Client: The target is catabolic 3-dehydroquinase 1 from Fusarium vanettenii, and the binder is a 63-residue minibinder.
Target sequence: MGHSVLLINGPNLNLLGTREPHIYGHTTLKDLEESCKEHAQSLGAELQSFQSNAEGTIIDRIHEARGKIDVIIINPAGYTHTSVAIRDALAGVDIPFIELHISNTHTREKFRHHSYLSDKAAAVIMGFGVDGYKYAVDYAVRNL
Starting binder, our first reference: MSEKQIEYIRELAEQVLATTKEMLGPGASYERYREVFAALFGELVMDEEEFELALEFFDEMMS

Co-folded model of the target and the binder:
């Protein structure tokens, strides 16, 4: 196998799962990243994870993936609806990518209905909560 | 919704607003800040009541 996957999480996803544990549970971004790495390993692949609030830093990481990463999984958070630059970076490195959202963006405000990434993505996964991450890893390793 | 849950959403909204302002810089419209705030916050919670509360806090903080 030997597949190499890069998981990118955009702005504020570092705050995921920081609510009170005794009331709501506890899946933090670190727990999720670890779960994704374990799932990829179970399928014979390696997964690296990256999170940033800064557009330019995300772009630099995408560029660094060229020639090294086989598949990108990206939850771009608010940059989904605002960043032509991230779209261009993804198109420029010629790596297939999956666009991922925890929520179903079509159930929210009209602003969230448009994605700068979706017309270039190999797949879009949304509305499955944090479980969507595992589904994206599974698809990336098996099909891309 | 409990008072602890409400205060958690308020604190989270404060952090998301800070990120929104960093992303957009000064001088964006109220509507633009609100759109980006909503997009960011919507990835942190699945509960519509919590999401609507966050928008109320946004409106309070920006008024």
């Amino acid at each position: 196998m030997g597949h190499s996957v890069l998981l990118i999480n955009g702005p504020n996803l570092n705050l995921l799962g920081t609510r009170e544990p005794h009331i709501y549970g506890h899946t933090t971004l670190k727990d999720l990243e670890e779960s994704c790495k374990e799932h990829a390993q179970s399928l014979g692949a390696e997964l690296q994870s990256f999170q940033s609030n800064a557009e330019g830093t995300i772009i630099d990481r995408i560029h660094e993936a060229r020639g090294k990463i086989d598949v990108i999984i990206i939850n771009p958070a608010g940059y989904t609806h605002t960043s032509v630059a991230i779209r261009d970076a993804l198109a420029g490195v010629d790596i297939p990518f999956i666009e991922l959202h925890i929520s179903n963006t079509h159930t929210r405000e009209k602003f969230r209905h448009h994605s700068y990434l979706s017309d270039k993505a190999a797949a879009v996964i949304m509305g499955f909560g944090v479980d969507g991450y595992k589904y994206a890893v599974d698809y990336a390793v098996r099909n891309l | 919704m409990s008072e602890k849950q409400i205060e958690y959403i308020r604190e989270l909204a404060e952090q998301v607003l800070a990120t929104t302002k960093e992303m957009l810089g000064p001088g964006a419209s109220y509507e633009r800040y609100r759109e980006v705030f909503a997009a960011l916050f919507g990835e942190l919670v699945m509960d519509e009541e919590e999401f609507e509360l966050a928008l109320e806090f946004f409106d309070e903080m920006m008024s």

Consultant: The effect of every mutation here, like every structure, is computed: it is inferred from how a structure prediction model scores the interface, not measured.

Client: I'm deciding whether to order the mutant with A to I at position 38 and G to Y at position 42, both on the binder's helix 2. Does it bind better or worse than the reference?

Consultant: Worse; binding is predicted to drop, so the reference stays. In the reference, G42 makes a hydrogen bond from its backbone to the target's S103, and A38 lightly touches the target's E109 and R112. With I38 and Y42, the model finds no placement it trusts. Two larger side chains may be too bulky for this close-fitting stretch, though the pair can't be separated.

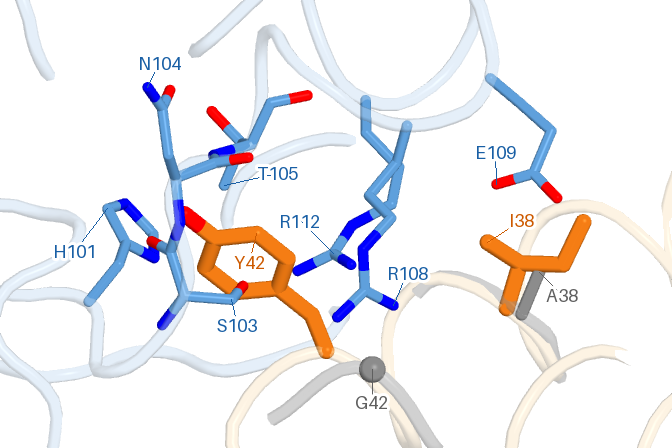
Close-up of A38I and G42Y laid onto the earlier design's pose, with the old side chains gray, the new ones orange and target residues including S103, R108 and R112 blue. The close-ups each come from a single predicted structure, whose polar contacts are dashed; the text goes by what most predictions agree on, which may be fewer bonds.

Client: Predict the direction in which L to Y at position 40, also on helix 2, shifts affinity.

Consultant: Downward; affinity is predicted to drop by a large margin, and the reference is unchanged. L40 sits against the target's P11 and G78, a small greasy contact. Y40 has no reliable modelled position. A likely reason is size: the tyrosine ring is bulkier than leucine and brings a polar hydroxyl.

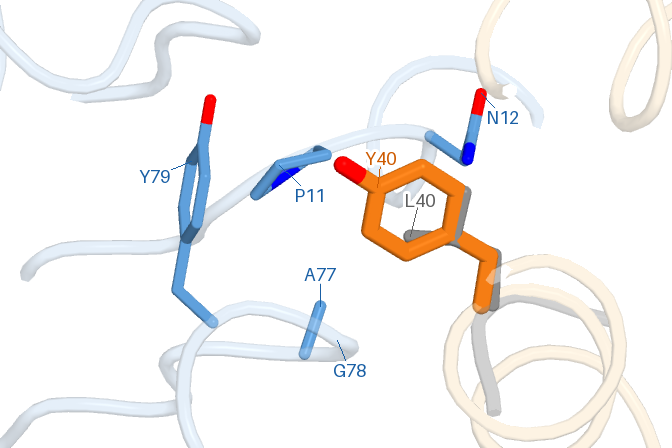
Close-up of L40Y beside the target's P11, N12, A77, G78 and Y79.

Client: Is the mutant with K to M at position 4, near the start of helix 1, a stronger binder?

Consultant: No, it is predicted to bind about as well, and we keep the reference as it was. K4 only grazes the target's E20 and H22; M4 only grazes E20 and Y24. Elsewhere, the binder's E43 loses its contact with the target's I102. With so little touching at position 4 either way, a small effect is plausible.

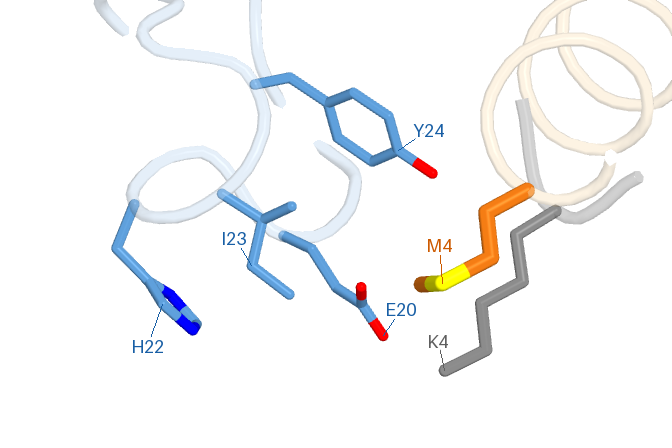
Close-up of K4M near the target's E20, H22, I23 and Y24.

Client: Next, E to Q at position 43 with L to E at position 44, neighbors on helix 2. Is this mutant an improvement over the reference?

Consultant: No, it's a large step backward in the predictions, and it is not carried forward. E43 is the busiest residue in the interface: its side chain hydrogen-bonds to the target's N75 and S103 and to the backbone of I102 and S103, and it forms a salt bridge with R112. L44 nestles against N12, L15 and L16. Neither replacement has a dependable modelled pose. The pair removes one useful charge and puts another among greasy leucines, which probably hurts, but the shares are unknown.

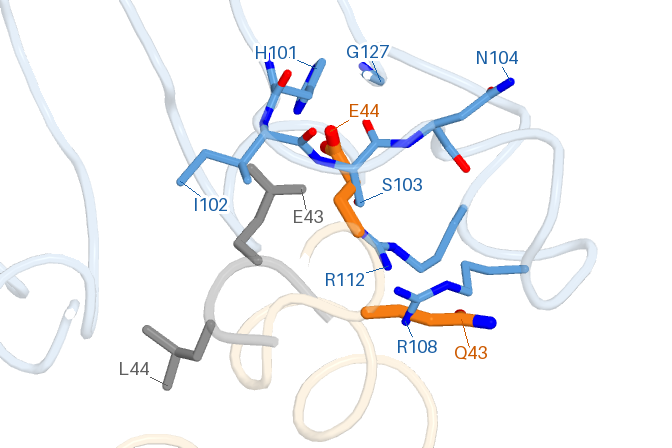
Close-up of E43Q and L44E laid onto the earlier design's pose, with the target's H101, I102, S103, R108 and R112 among the residues drawn.

Client: Is the double mutation Y to R at position 30 and G to D at position 42 an upgrade? Both are on helix 2.

Consultant: Yes, a predicted upgrade, and this mutant becomes the reference. Position 30 has no steady target contact before or after. At position 42, glycine offered S103 only a backbone hydrogen bond; D42 hydrogen-bonds to S103 and forms a salt bridge with the target's R108. Negative aspartate suits positive arginine, so D42 is the likelier contributor, but the two mutations came together.

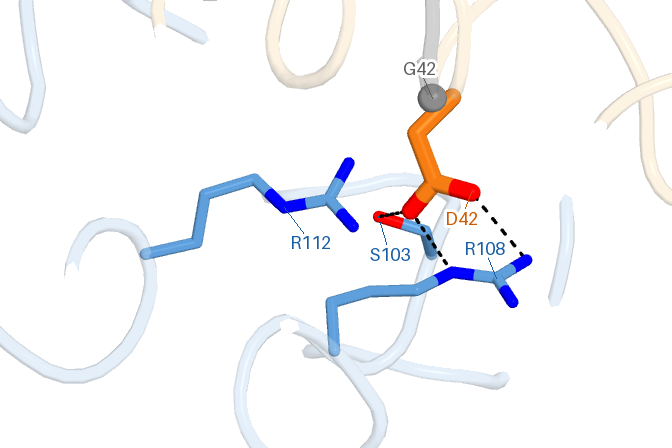
Close-up of G42D beside the target's S103, R108 and R112.

Client: I'm deciding whether to order the mutant with K to E at position 4. Better or worse than the reference?

Consultant: Better; binding is predicted to improve, and E4 is carried forward. The local contacts don't explain it: K4 grazed the target's E20, while E4 places a like charge near it. Changes elsewhere are mixed. The binder's E43 and E50 gain salt bridges with the target's R112 and R19, while Y8 loses its contact with E20, E11 its salt bridge with R19, and A38 its backbone hydrogen bond to R112.

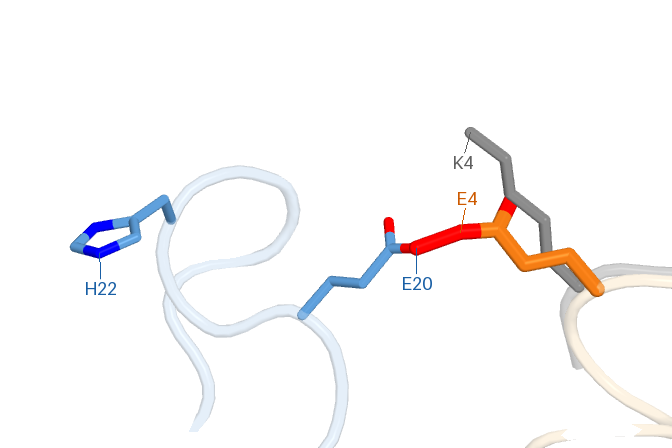
Close-up of K4E near the target's E20 and H22.

Client: Which way does L to M at position 40 together with E to Q at position 43 shift affinity?

Consultant: Downward; affinity is predicted to drop, so the reference stands. M40 keeps L40's contact with P11 and adds G78. Q43 still reaches N75, H101, I102 and the backbone of I102, but it loses its hydrogen bonds to S103 and the salt bridge with R112. Glutamine is uncharged, so the missing salt bridge is a reasonable suspect, though M40 may also contribute.

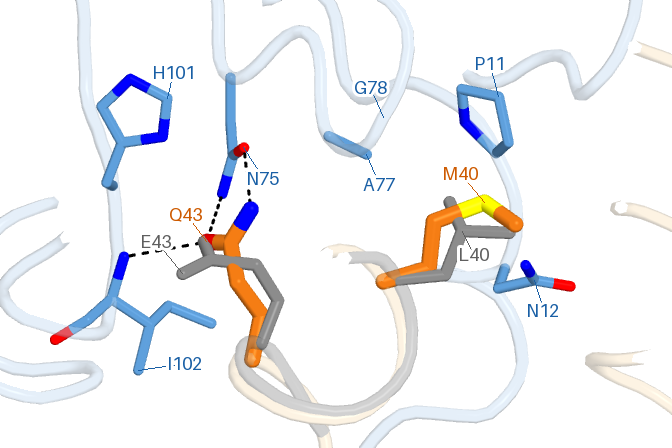
Close-up of L40M and E43Q with the target's P11, N75, G78, H101 and I102 among the residues drawn.

Client: Is the mutant with E to D at position 48 and E to A at position 49, both on helix 3, a stronger binder?

Consultant: No, it is predicted to be a weaker binder, and it is set aside. D48 keeps E48's salt bridge with the target's R108, and position 49 has no steady target contact in either version. Elsewhere, the binder's E50 loses its salt bridge with R19, while Y8 gains a hydrogen bond to the backbone of T18. Aspartate is shorter than glutamate and may hold R108 less comfortably, but this pair doesn't show which mutation matters.

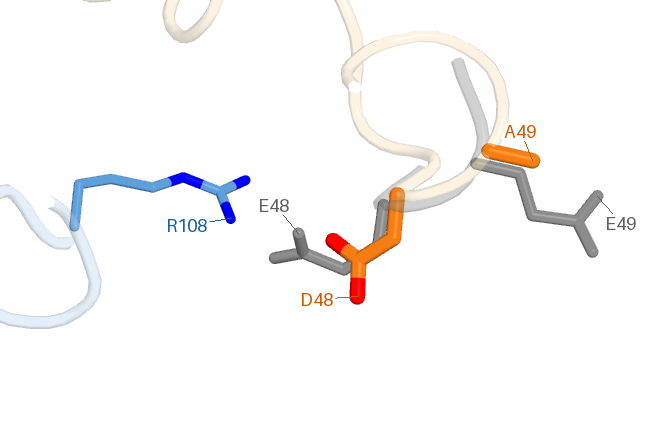
Close-up of E48D and E49A near the target's R108.

Client: Then take E to D at position 48 alone. Is it an improvement over the reference?

Consultant: No, it's a predicted step backward, and E48 stays. With nothing else mutated, the cost belongs to this mutation. The salt bridge with R108 is again retained, so the contact at position 48 doesn't account for the drop. Elsewhere, E43 loses its salt bridge with the target's R112, and L40 gains contact with G78. The shorter side chain may disturb its surroundings.

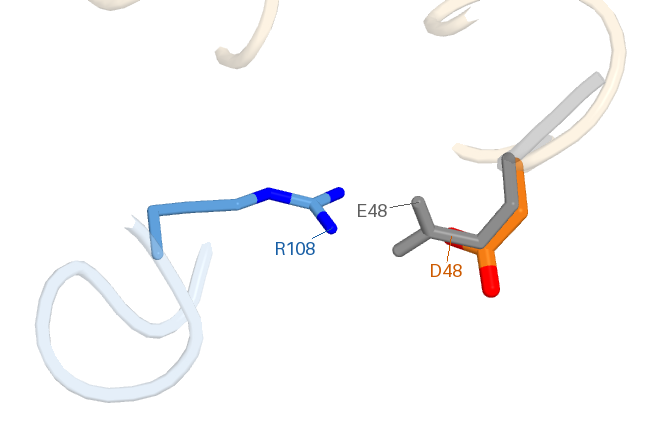
Close-up of E48D beside the target's R108.

Client: Is E to D at position 48 an upgrade when combined with M to L at position 61, further along helix 3?

Consultant: No, a predicted downgrade; the reference doesn't move. D48 still pairs with R108, and position 61 has no steady target contact as either methionine or leucine. E43 and E50 lose their salt bridges with the target's R112 and R19, while A38 gains a backbone hydrogen bond to R112 and L40 touches G78. Losing two charge pairs may outweigh those gains. M61L, at least, does not rescue the mutant.

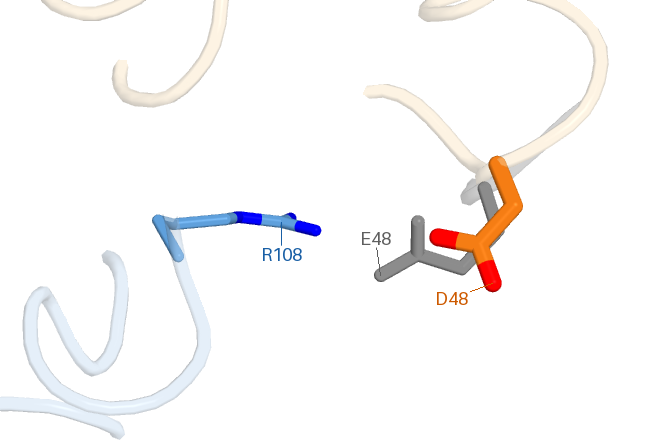
Close-up of E48D, from the mutant that also carries M61L, beside the target's R108.

Client: I'm deciding whether to order M to W at position 23, on helix 1. Better or worse?

Consultant: Much worse; binding is predicted to drop sharply, and M23 is kept. M23 rests against the target's P11, G78 and Y79. For W23 the model offers no pose worth relying on. Tryptophan is far bulkier and more rigid than methionine, so it probably doesn't fit the space.

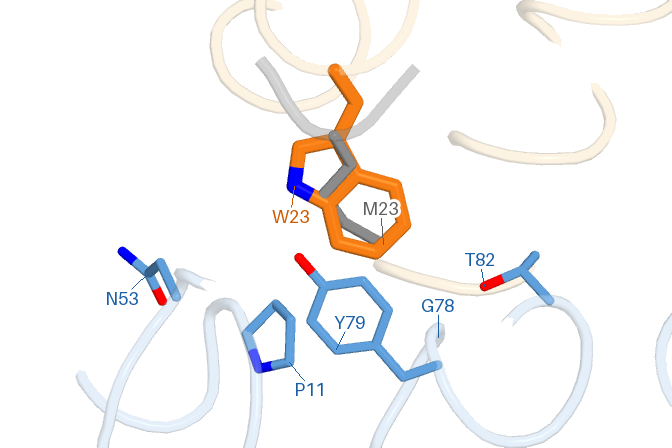
Close-up of M23W near the target's P11, N53, G78, Y79 and T82.

Client: Predict the direction for L to Y at position 44.

Consultant: Strongly downward; affinity likely falls by a large margin, and the reference keeps L44. That leucine sits against the target's N12, L15 and L16, and Y44 has no settled position in the model. Tyrosine is larger and carries a hydroxyl, a probable poor match for a mostly greasy patch.

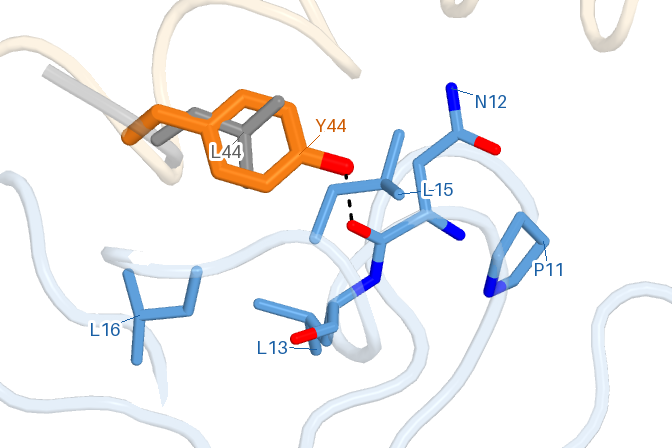
Close-up of L44Y near the target's P11, N12, L13, L15 and L16.

Client: Is the mutant with F to A at position 41, on helix 2, and M to H at position 46, in the loop that follows, a stronger binder?

Consultant: Yes, stronger by prediction, and it becomes the new reference. Position 41 has no steady target contact before or after. M46 only brushed the target's I102 and G129, whereas H46 hydrogen-bonds to E20 and H26. Y8 also gains a hydrogen bond to E20, and E4 now touches P21. Against that, D42 loses its packing against R108 and E43 its salt bridge with R112. A polar histidine plausibly suits these polar neighbors better than methionine, but F41A came with it, so the credit is shared.

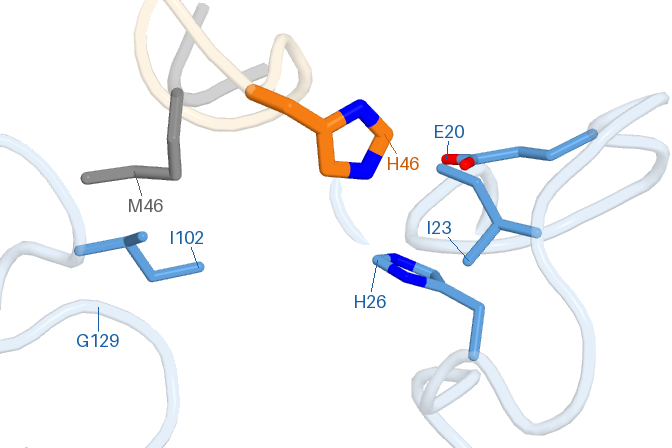
Close-up of M46H with the target's E20, I23, H26, I102 and G129.

Client: Is L to V at position 12, on helix 1, an improvement over the reference?

Consultant: No, it's a predicted step backward, and L12 remains. L12 lies against the target's L15; V12 makes no steady contact with the target. Valine is shorter, so it likely falls short of that greasy partner.

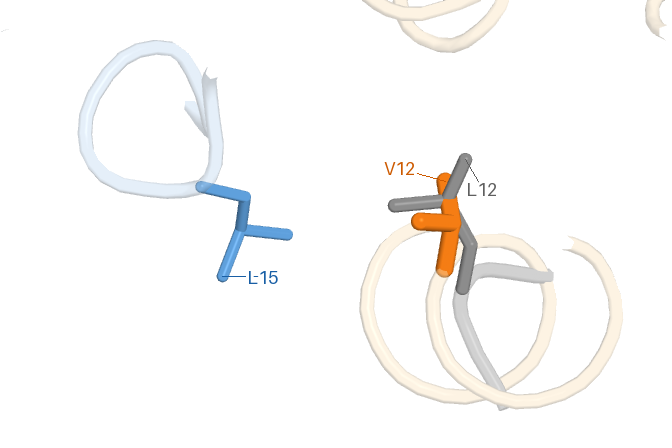
Close-up of L12V beside the target's L15.

Client: Is D to S at position 42 an upgrade?

Consultant: No, a predicted downgrade; D42 stays. In the current reference, D42 hydrogen-bonds to S103 and forms salt bridges with both R108 and R112 of the target. S42 merely grazes S103. The binder's R34 gains a salt bridge with E109, which evidently doesn't compensate. Serine has no charge to offer the two arginines, the likely reason.

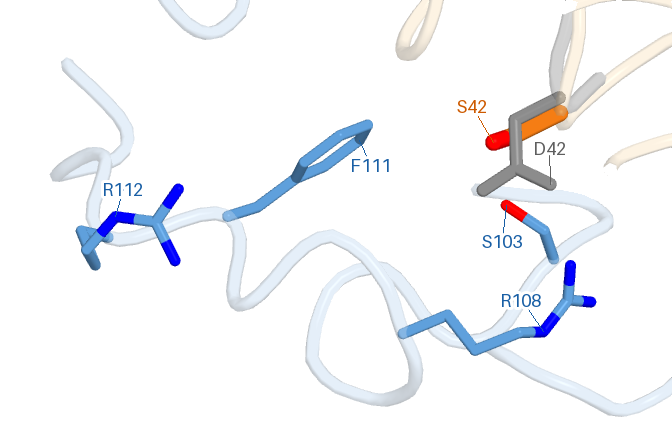
Close-up of D42S with the target's S103, R108, F111 and R112.

Client: I'm deciding whether to order L to Y at position 40, this time on the current reference. Better or worse?

Consultant: Much worse; a large drop in binding is predicted, and L40 is retained. This time the model does place the tyrosine: it keeps L40's contacts with the target's P11, A77 and G78 and adds N12. Nearby, M23 loses G78, and D42 swaps its contact with S103 for one with R108. Those shifts look too small to explain the drop fully, though the added bulk may strain the fit.

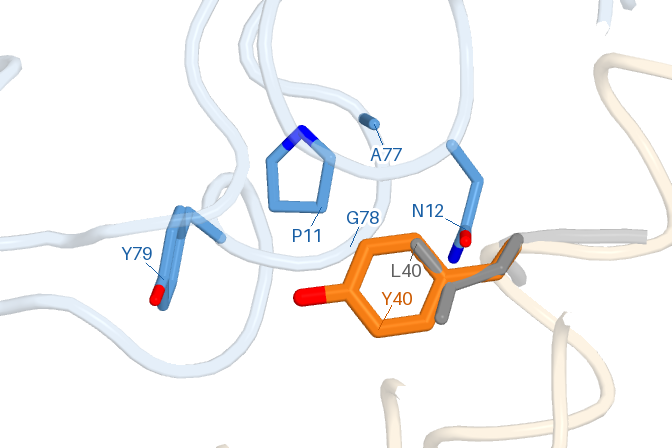
Close-up of L40Y, made on the later reference, beside the target's P11, N12, A77, G78 and Y79.

Client: Which way does E to N at position 4 with L to F at position 44 shift affinity?

Consultant: Downward, and steeply, in the predictions; the reference is untouched. E4 now touches the target's P21 and hydrogen-bonds to H22, while L44 sits among N12, L13, L15 and L16. Neither N4 nor F44 has a credible modelled pose. Phenylalanine is greasy but bulkier than leucine, so size may be the problem at position 44; the part played by N4 can't be isolated.

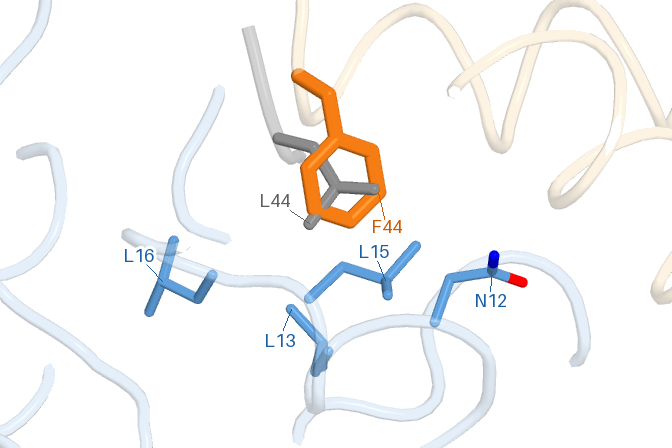
Close-up of L44F, from the mutant that also carries E4N, with the target's N12, L13, L15 and L16.

Client: Is the mutant with D to G at position 42 and E to Q at position 43 a stronger binder?

Consultant: No, it is predicted to be far weaker, and it is dropped. D42 supplies the hydrogen bond to S103 and the salt bridges with R108 and R112; E43 supplies hydrogen bonds to N75, S103 and the backbone of I102 and S103. The model can't place either replacement with confidence. Both mutations remove a negative charge near target arginines, a probable joint cause.

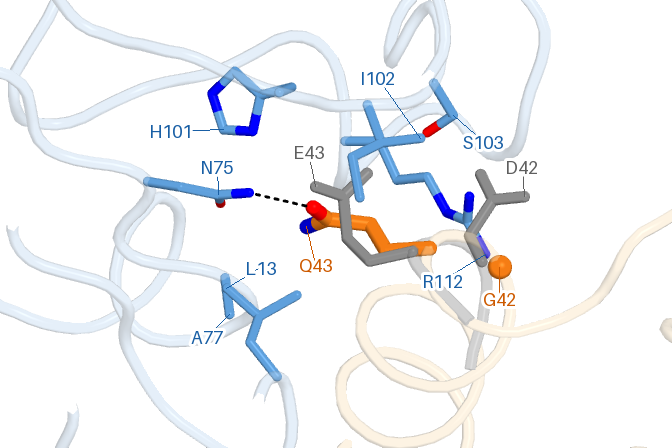
Close-up of D42G and E43Q with the target's N75, H101, I102, S103 and R112 among the residues drawn.

Client: Is the mutant with E to L at position 43 and H to W at position 46 an improvement over the reference?

Consultant: No, it's a large step backward by prediction, and the reference holds. E43's hydrogen bonds are as just described, and H46 hydrogen-bonds to the target's E20 and H26. No trustworthy position emerges for L43 or W46. Leucine can't form side-chain hydrogen bonds, and tryptophan is much bulkier than histidine; either could be responsible.

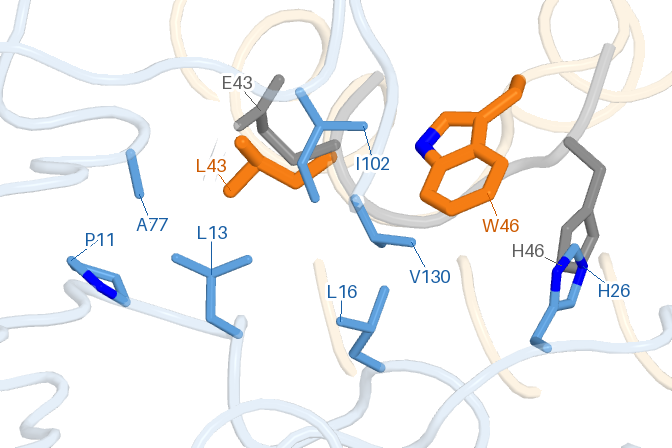
Close-up of E43L and H46W with the target's L13, H26, A77 and I102 among the residues drawn.

Client: Which design is best overall, then?

Consultant: The reference as it now stands, carrying K4E, Y30R, F41A, G42D and M46H. It is predicted to bind far better than the starting design.
Best design: MSEEQIEYIRELAEQVLATTKEMLGPGASRERYREVFAALADELVHDEEEFELALEFFDEMMS

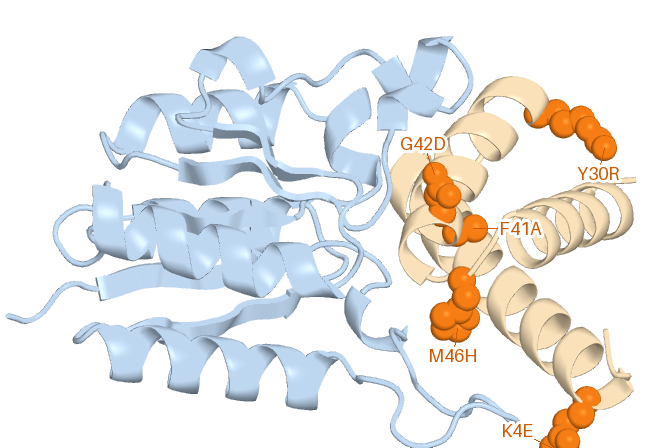
The whole final complex, with the target pale blue, the binder pale orange and the side chains that differ from the start as orange spheres.

Client: What does this target want from a binder?

Consultant: The predictions favor a greasy core with a charged and polar rim. In the core, L12, M23, L40 and L44 meet the target's P11, L13, L15, L16, G78 and Y79. They favor flexible or branched greasy side chains of the present size. Shortening L12 to valine costs binding, and W23, Y40 and Y44 each cost a great deal on their own. F44 and M40 also appear in losing mutants, but only alongside other mutations.

Next to that core, the target's S103, R108 and R112 favor acids. Aspartate at position 42 beats serine in a direct comparison; its advantage over glycine is less certain, because other mutations came along each time. Glutamate at position 43 looks valuable, since every mutant replacing it is predicted to be worse, yet it was never changed alone. At position 48, keep glutamate: aspartate alone costs binding even though it still pairs with R108.

At the edge, position 4 tolerates methionine and favors glutamate, for reasons the contacts leave unclear. Histidine at position 46 gives E20 and H26 a polar partner, though its benefit arrived together with F41A. Y30R and F41A themselves touch nothing steadily on the target, so their contribution remains open. Above all, the predictions advise against adding bulk to the core or giving up the acids that face the arginines.